# A minibinder for glycine cleavage system protein H

The target is a bacterial protein H, the lipoyl carrier of the glycine cleavage system.

Target sequence: MNPDRLVFPDDLYYDQKHGWASIDNNVVTQGLTDFGQFIAGNIIFIELPIIGKEMIQGKNLLSIESGKWVGRLPAIISGKIIAINEDLRRKPSLINESPYKKGWFVKMEISNQQEILKLMGSGTDLLNDFIKIEIERYKNIFE

Starting binder: MTLEEVFKSPVPGVFARAYDEFLRLAAKSEEKAALYADLLDAPEVPKETAREAMREYYRRVFGIN

Folding the sequences together gives this model.
């Protein structure tokens, strides 16, 4: 698969664990990027946090499983869980099919807006450099 | 359920929950957190890597194979 076909939408923020954030006022929506879902393969299970839980940037948000991969994804920003995508319990493959629309994980009320400064903005050299590093790191999957 | 039964289970989530429990236990000890730091920091790993780590962890700490 040609990694140049992977999509990183404008107007999003990204972390170094292949998370994306859409921020509207003080509410963030978090999901897994097109790159992240491609590397993971078909997602078969996700365990979402409960509404009301306080999250800390970089700490465990949720667990996911694909055929060959297992792990945790960190919260992209500190905040309180105010919504979860219940459709992912029934159909976790929405993360693969629609990573930026139907495949979102959670919405959080942001508790520390300054943490946005630690994220990579769309169209930045920082994001582009990160993507180049990750393509090389996972080159066996792309070849 | 034994560790090997977890690894063979066809049920989505059985493996993931066992892996998450392993990571939680490893993080409780400064020594174990250092030993498994790469796994604790990684968002996702190949299941074979996770299996090898879990076998070694439970063998060292609890004598489980």
């Amino acid at each position: 698969m040609n990694p140049d076909r992977l999509v990183f939408p404008d107007d999003l923020y990204y972390d170094q664990k292949h998370g994306w954030a859409s921020i509207d006022n003080n509410v963030v929506t978090q999901g897994l990027t097109d790159f992240g879902q491609f590397i993971a393969g078909n997602i078969i299970f996700i365990e979402l946090p409960i509404i009301g839980k306080e999250m800390i940037q970089g700490k465990n948000l949720l667990s996911i499983e694909s055929g060959k991969w297992v792990g945790r994804l960190p919260a992209i920003i500190s905040g309180k869980i105010i919504a979860i995508n219940e459709d992912l319990r029934r159909k976790p493959s929405l993360i693969n099919e629609s990573p930026y629309k139907k495949g979102w994980f959670v919405k959080m009320e942001i508790s520390n807006q300054q943490e946005i400064l630690k994220l990579m903005g769309s169209g930045t050299d920082l994001l582009n450099d990160f993507i180049k590093i990750e393509i090389e790191r996972y080159k066996n999957i792309f070849e | 359920m034994t560790l090997e039964e977890v690894f063979k289970s066809p049920v989505p989530g059985v493996f993931a929950r066992a892996y998450d429990e392993f990571l939680r236990l490893a993080a409780k000890s400064e020594e174990k957190a250092a030993l498994y730091a790469d796994l604790l920091d990684a968002p996702e790993v190949p299941k074979e890597t996770a299996r090898e780590a879990m076998r070694e962890y439970y063998r060292r700490v609890f004598g489980i194979n």

The site lies mainly along the target's strands. It mixes nonpolar residues such as Phe45, Trp69 and Val70 with the charged Lys17, Glu47, Glu65 and Arg72, and the binder meets it with helices, loops and a short strand. All structures and binding effects here are computed, not measured.

(1) The first candidate is Phe15→Ile/Glu44→Gln/Lys47→Met. In the starting binder, all three residues touch target Val70; Glu44 also meets target Ile64, and Lys47 forms a salt bridge with target Glu65. In predicted binding, the result is roughly a tie, so the starting design remains the running best. Ile15 only grazes the target, Gln44 shifts to target Ala40 and Trp69, and Met47 loses the salt bridge but keeps a backbone hydrogen bond to target Lys68. Gains and losses may cancel.

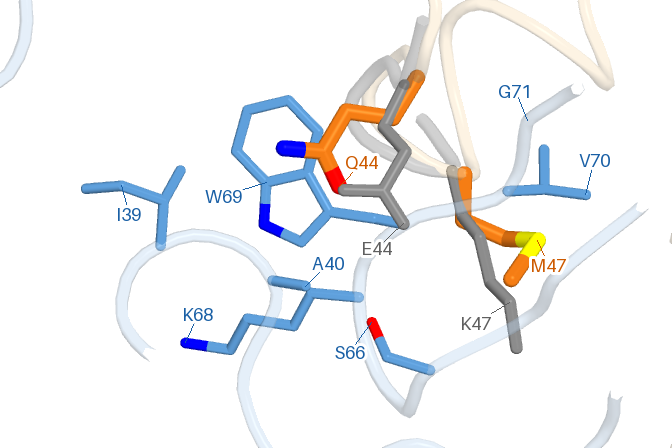
Lys47→Met and Glu44→Gln near target Ala40, Lys68 and Trp69, with old side chains gray, new ones orange and target residues blue. Here and below, any dashes link polar atoms that lie close in one sampled model; the text goes by what most predictions agree on, which may be fewer bonds.

(2) Arg17→Glu/Arg24→Thr/Pro46→Tyr alters binder residues that, respectively, pair with target Glu47, brush Arg72 and rest on Trp69. One would expect this variant to bind far more weakly than the running best. No reliable bound structure emerges. Repulsion between binder Glu17 and target Glu47 is plausible, though no edit is isolated.

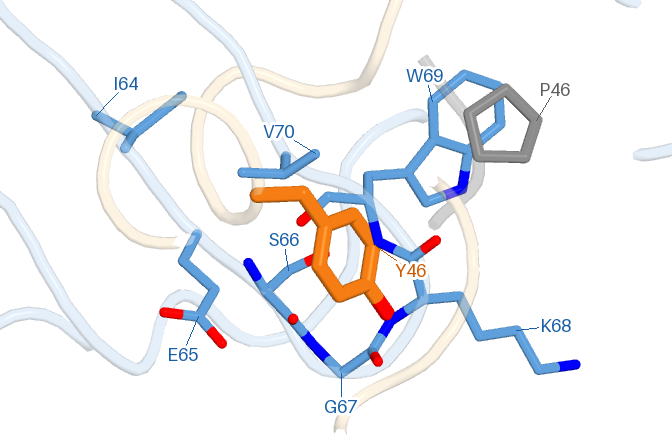
Pro46→Tyr, overlaid on the earlier pose, near target Lys68 and Trp69.

(3) Consider Ala16→Arg/Arg17→Lys/Leu23→Phe, where binder Ala16 lies against target Phe45 and Glu65, Arg17 against target Phe45 and Glu47, and Leu23 against target Arg72. Modelled binding worsens greatly, and the binder's placement becomes uncertain. Arginine may be too large for the alanine's space, but the other edits could contribute.

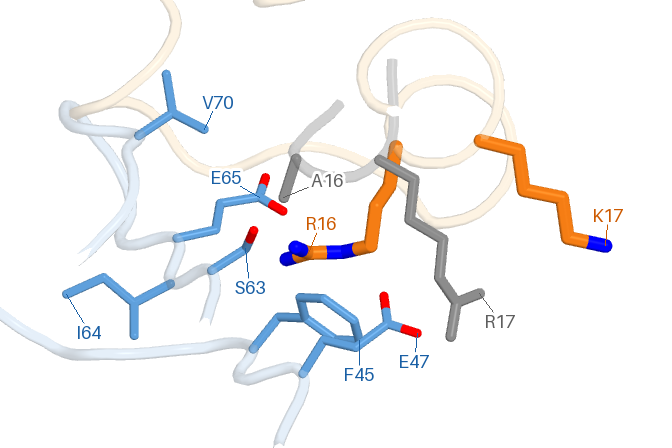
Ala16→Arg and Arg17→Lys, overlaid on the earlier pose, near target Phe45, Glu47 and Glu65.

(4) Asp20→Met replaces a residue that hydrogen-bonds to target Ser63 and forms a salt bridge with target Arg72. The prediction is that binding stays about the same, and the edit is not kept. Met20 lies against target Ser63, Gly71 and Arg72, so nonpolar contact may compensate for the lost polar bonds.

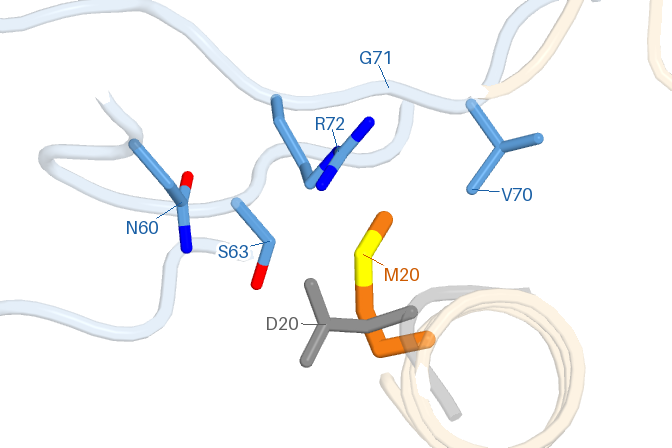
Asp20→Met beside target Ser63, Gly71 and Arg72.

(5) Lys47→Glu reverses the charge of a residue that pairs with target Glu65 and hydrogen-bonds to the target backbone at Ser66, Gly67 and Lys68. The predicted advantage goes to the running best, by a wide margin. No convincing complex forms. Since methionine is tolerated in candidate 1, placing an acid near target Glu65 probably costs more than simply losing the lysine.

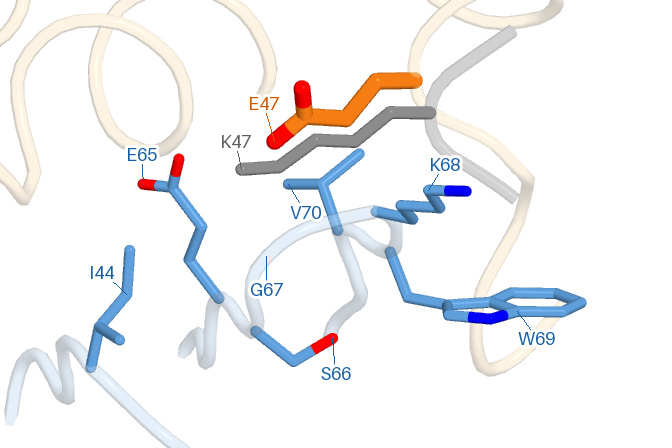
Lys47→Glu beside target Glu65, Ser66 and Gly67.

(6) Tyr19→Phe removes the hydroxyl from a ring touching target Val70 and Gly71. One would expect about equally tight binding, and the running best stands. Phe19 still covers target Val70, suggesting that the hydroxyl is dispensable.

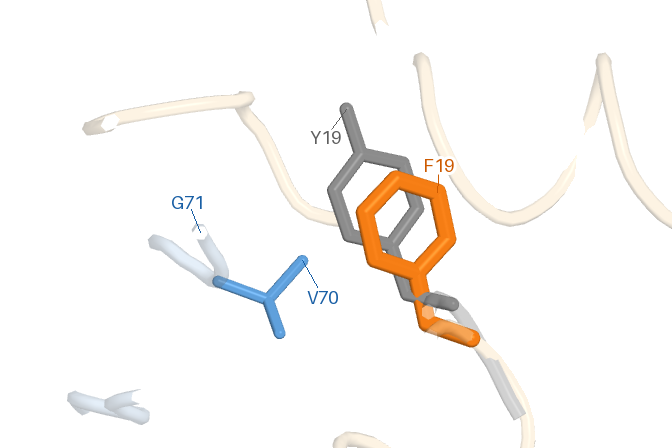
Tyr19→Phe beside target Val70 and Gly71.

(7) Consider Val11→Glu, at a binder loop position with no lasting target contact. It improves predicted binding and becomes the running best. Glu11 makes no lasting contact either. Elsewhere, binder Glu44 reaches target Ala40, and binder Asp20 trades hydrogen bonds for packing against target Arg72, but these shifts do not clearly explain the gain.

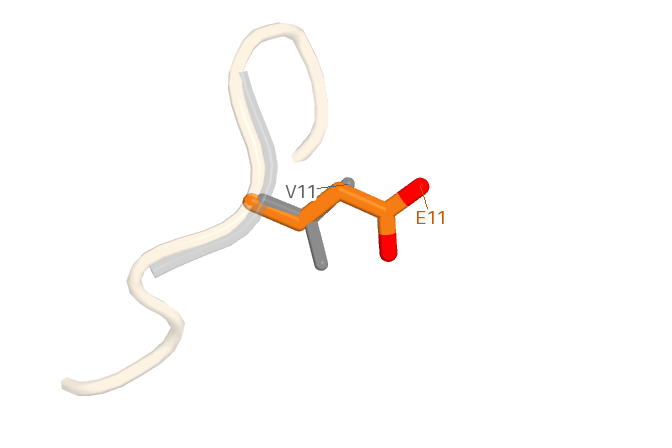
Val11→Glu, with no target residue near enough to draw.

(8) Asp41→Asn neutralizes a residue held to target Lys17 by a salt bridge and a backbone hydrogen bond. The expectation is that binding weakens, so aspartate stays. Asn41 retains only the hydrogen bond. As the side chains are similar in shape, the missing charge is the likely cause.

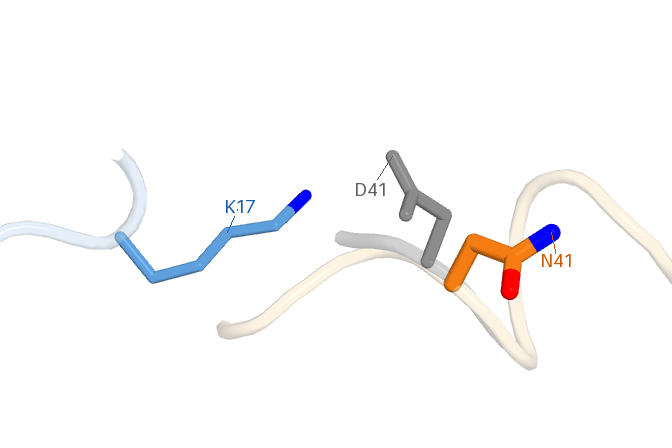
Asp41→Asn beside target Lys17.

(9) Leu23→Glu puts an acid where leucine leans on target Arg72. The computed comparison strongly favors the running best. A new salt bridge might seem possible, yet the candidate finds no dependable placement. Leucine's nonpolar surface may be needed against the arginine or within the binder's own fold.

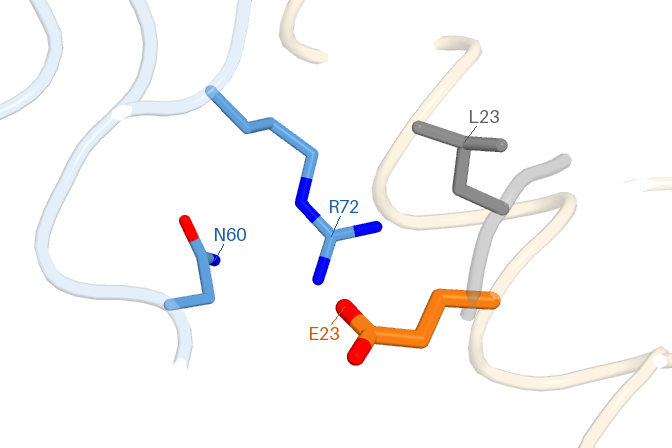
Leu23→Glu, overlaid on the earlier pose, near target Asn60 and Arg72.

(10) Lys32→Tyr changes a residue in the binder's third helix that does not steadily touch the target. One would expect the variant to bind about as tightly as the running best, which is retained. Tyr32 likewise stays out of the interface.

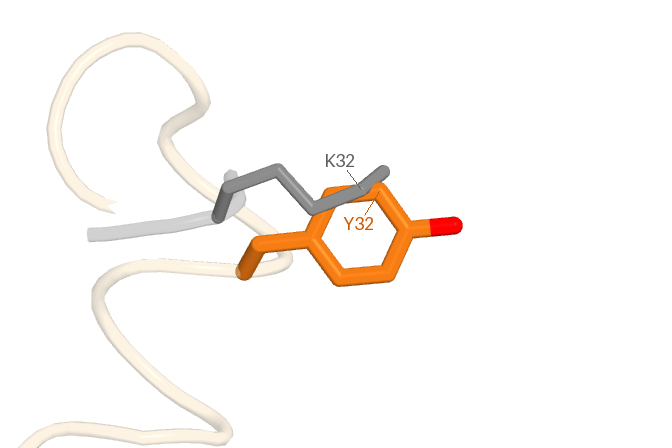
Lys32→Tyr, with no target residue within drawing range.

(11) Consider Pro43→Tyr, just before the binder's strand, where proline touches target Lys17 and shares a backbone hydrogen bond with target Arg72. Predicted binding falls sharply, leaving no well-defined complex. Proline may hold the backbone in shape for pairing, or tyrosine may simply not fit.

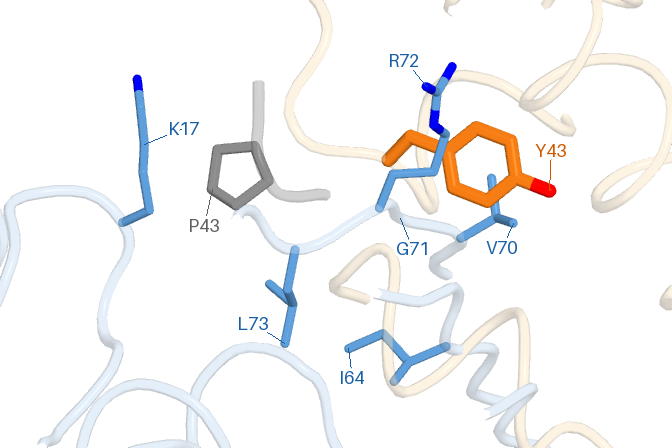
Pro43→Tyr, overlaid on the earlier pose, near target Lys17, Arg72 and Leu73.

(12) In Lys8→Gln/Glu44→Leu/Glu52→Arg, only binder Glu44 starts with steady contacts, to target Ile39, Ala40 and Trp69. The prediction is that binding strengthens greatly, and this becomes the running best. Leu44 keeps those partners and adds target Ile64, while Gln8 and Arg52 remain outside the interface. Leucine probably suits this nonpolar patch because, unlike a carboxylate, it sheds water cheaply, although the credit cannot be divided among the edits.

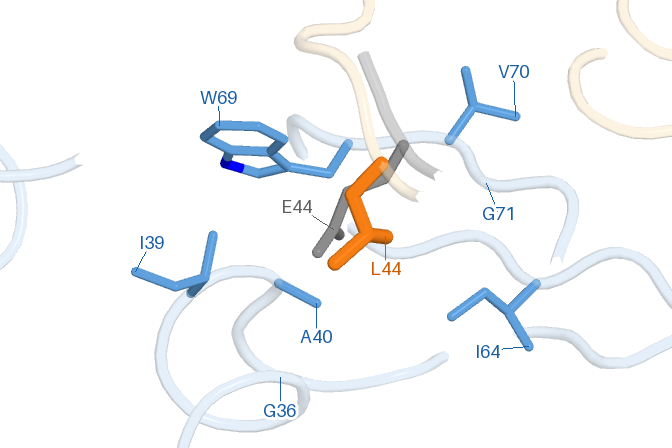
Glu44→Leu among target Ile39, Ala40, Ile64 and Trp69.

(13) Phe15→Ala removes a ring that rests on target Val70. In modelled binding, the advantage goes to the running best. Ala15 only skims target Glu65 and Val70. The isoleucine of candidate 1 also makes little contact yet is tolerated, so bulk here may partly serve the binder's own packing.

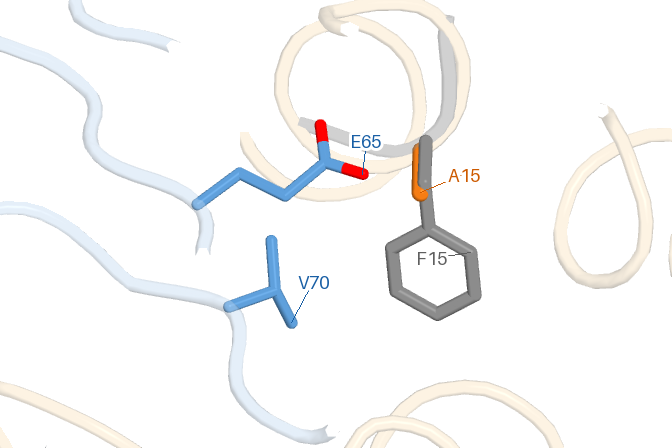
Phe15→Ala beside target Glu65 and Val70.

(14) Leu23→Phe/Leu44→Gly/Ala50→Lys changes the leucine against target Arg72, the leucine on the nonpolar patch, and an alanine grazing target Val70. One would expect far weaker binding than with the running best. No trustworthy arrangement results. Glycine would leave the patch uncovered and could loosen the strand, but Phe23, shared with candidate 3, is also suspect.

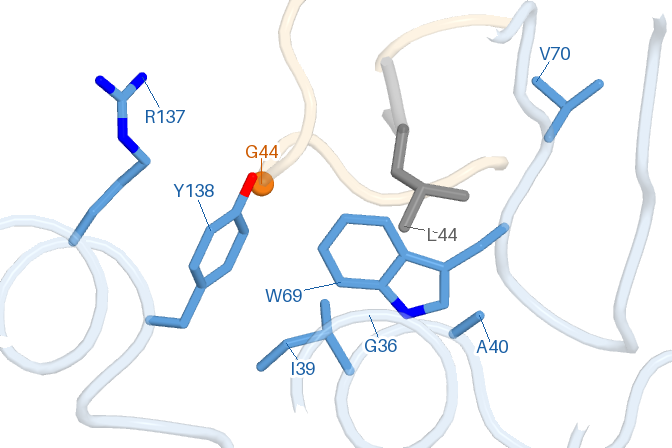
Leu44→Gly, overlaid on the earlier pose, near target Ile39, Ala40 and Trp69.

(15) Consider Phe15→Gly, which deletes the whole side chain lying on target Val70. It worsens computed binding greatly. The contacts resemble those with alanine, so the extra loss may reflect glycine's tendency to destabilize helices.

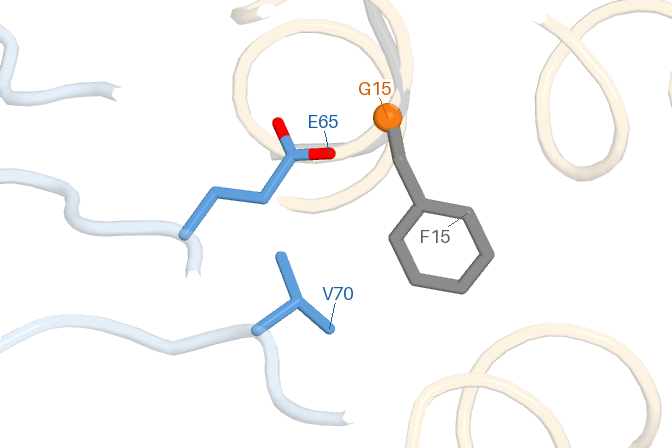
Phe15→Gly beside target Glu65 and Val70.

(16) Ala16→Ile/Asp41→Asn/Val45→Ile alters the alanine against target Phe45 and Glu65, the aspartate paired with target Lys17, and a valine whose backbone bonds to target Val70. The expectation is that binding weakens, and the edits are dropped. Ile16 additionally reaches target Ser63 and Val70, and Ile45 keeps the backbone bond, but binder Leu44 loses target Ala40 and Ile64. Asn41 again lacks the salt bridge, which, judging by candidate 8, could explain the decline.

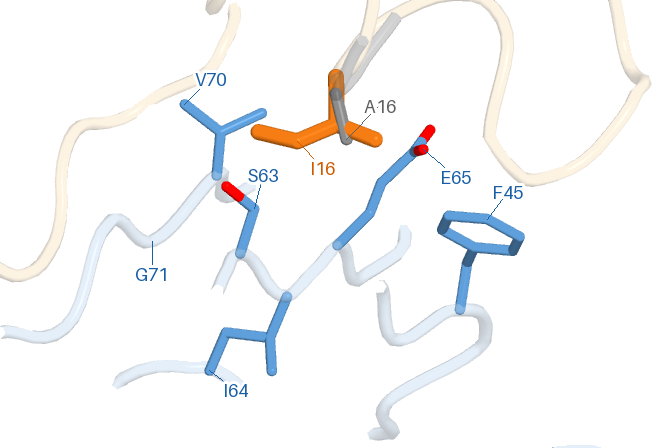
Ala16→Ile among target Phe45, Ser63, Glu65 and Val70.

(17) Phe15→Val/Val45→Ser/Lys47→Val replaces the ring on target Val70, the strand residue bonded to that same valine, and the lysine paired with target Glu65. The running best holds a large predicted advantage. With no credible complex to inspect, the cause is uncertain, but lost bulk, a less stable strand and lost polar bonds may add up.

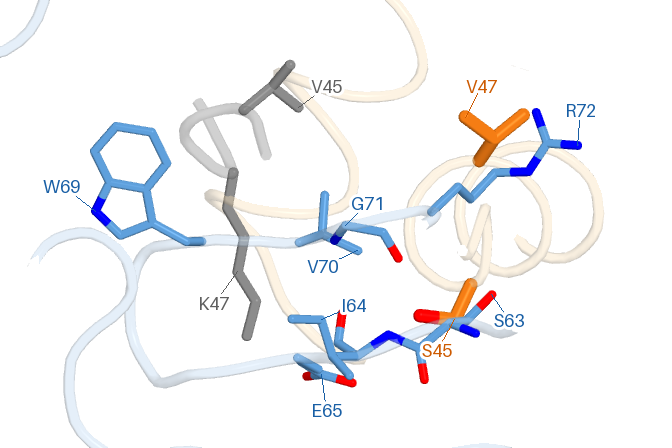
Lys47→Val and Val45→Ser, overlaid on the earlier pose, near target Glu65, Trp69 and Val70.

The best design overall is candidate 12, which carries Lys8→Gln/Val11→Glu/Glu44→Leu/Glu52→Arg and is predicted to bind far better than the starting binder.

Final sequence: MTLEEVFQSPEPGVFARAYDEFLRLAAKSEEKAALYADLLDAPLVPKETARRAMREYYRRVFGIN

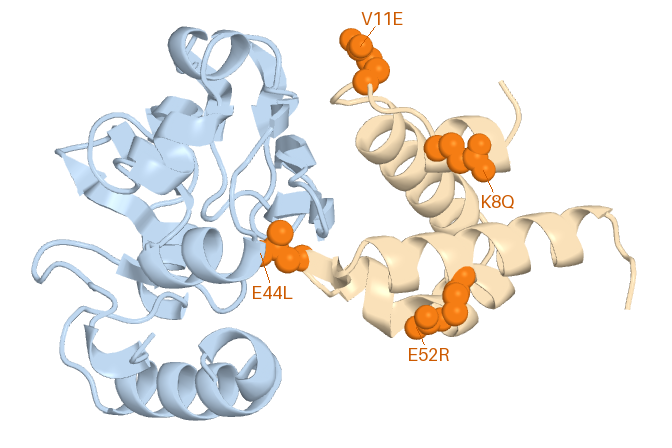
The whole final complex, with the target pale blue, the binder pale orange and side chains that differ from the start as orange spheres.

The predictions favor a binder whose backbone at Pro43, Val45 and Lys47 pairs with target Arg72, Val70 and Lys68. Alongside it, they favor an acid at binder position 41 for target Lys17 and, on the evidence of a combined edit, leucine at 44 for the patch around target Trp69. In the binder's second helix, the preferred design keeps a bulky nonpolar residue at 15, alanine at 16, arginine at 17 facing target Glu47, and leucine at 23. Position 19 accepts phenylalanine and position 20 methionine, while glutamate at 11 helps for reasons the contacts leave unclear.

The predictions disfavor acids at binder positions 23 and 47, alanine or glycine at 15, tyrosine at 43, and loss of the charge at 41.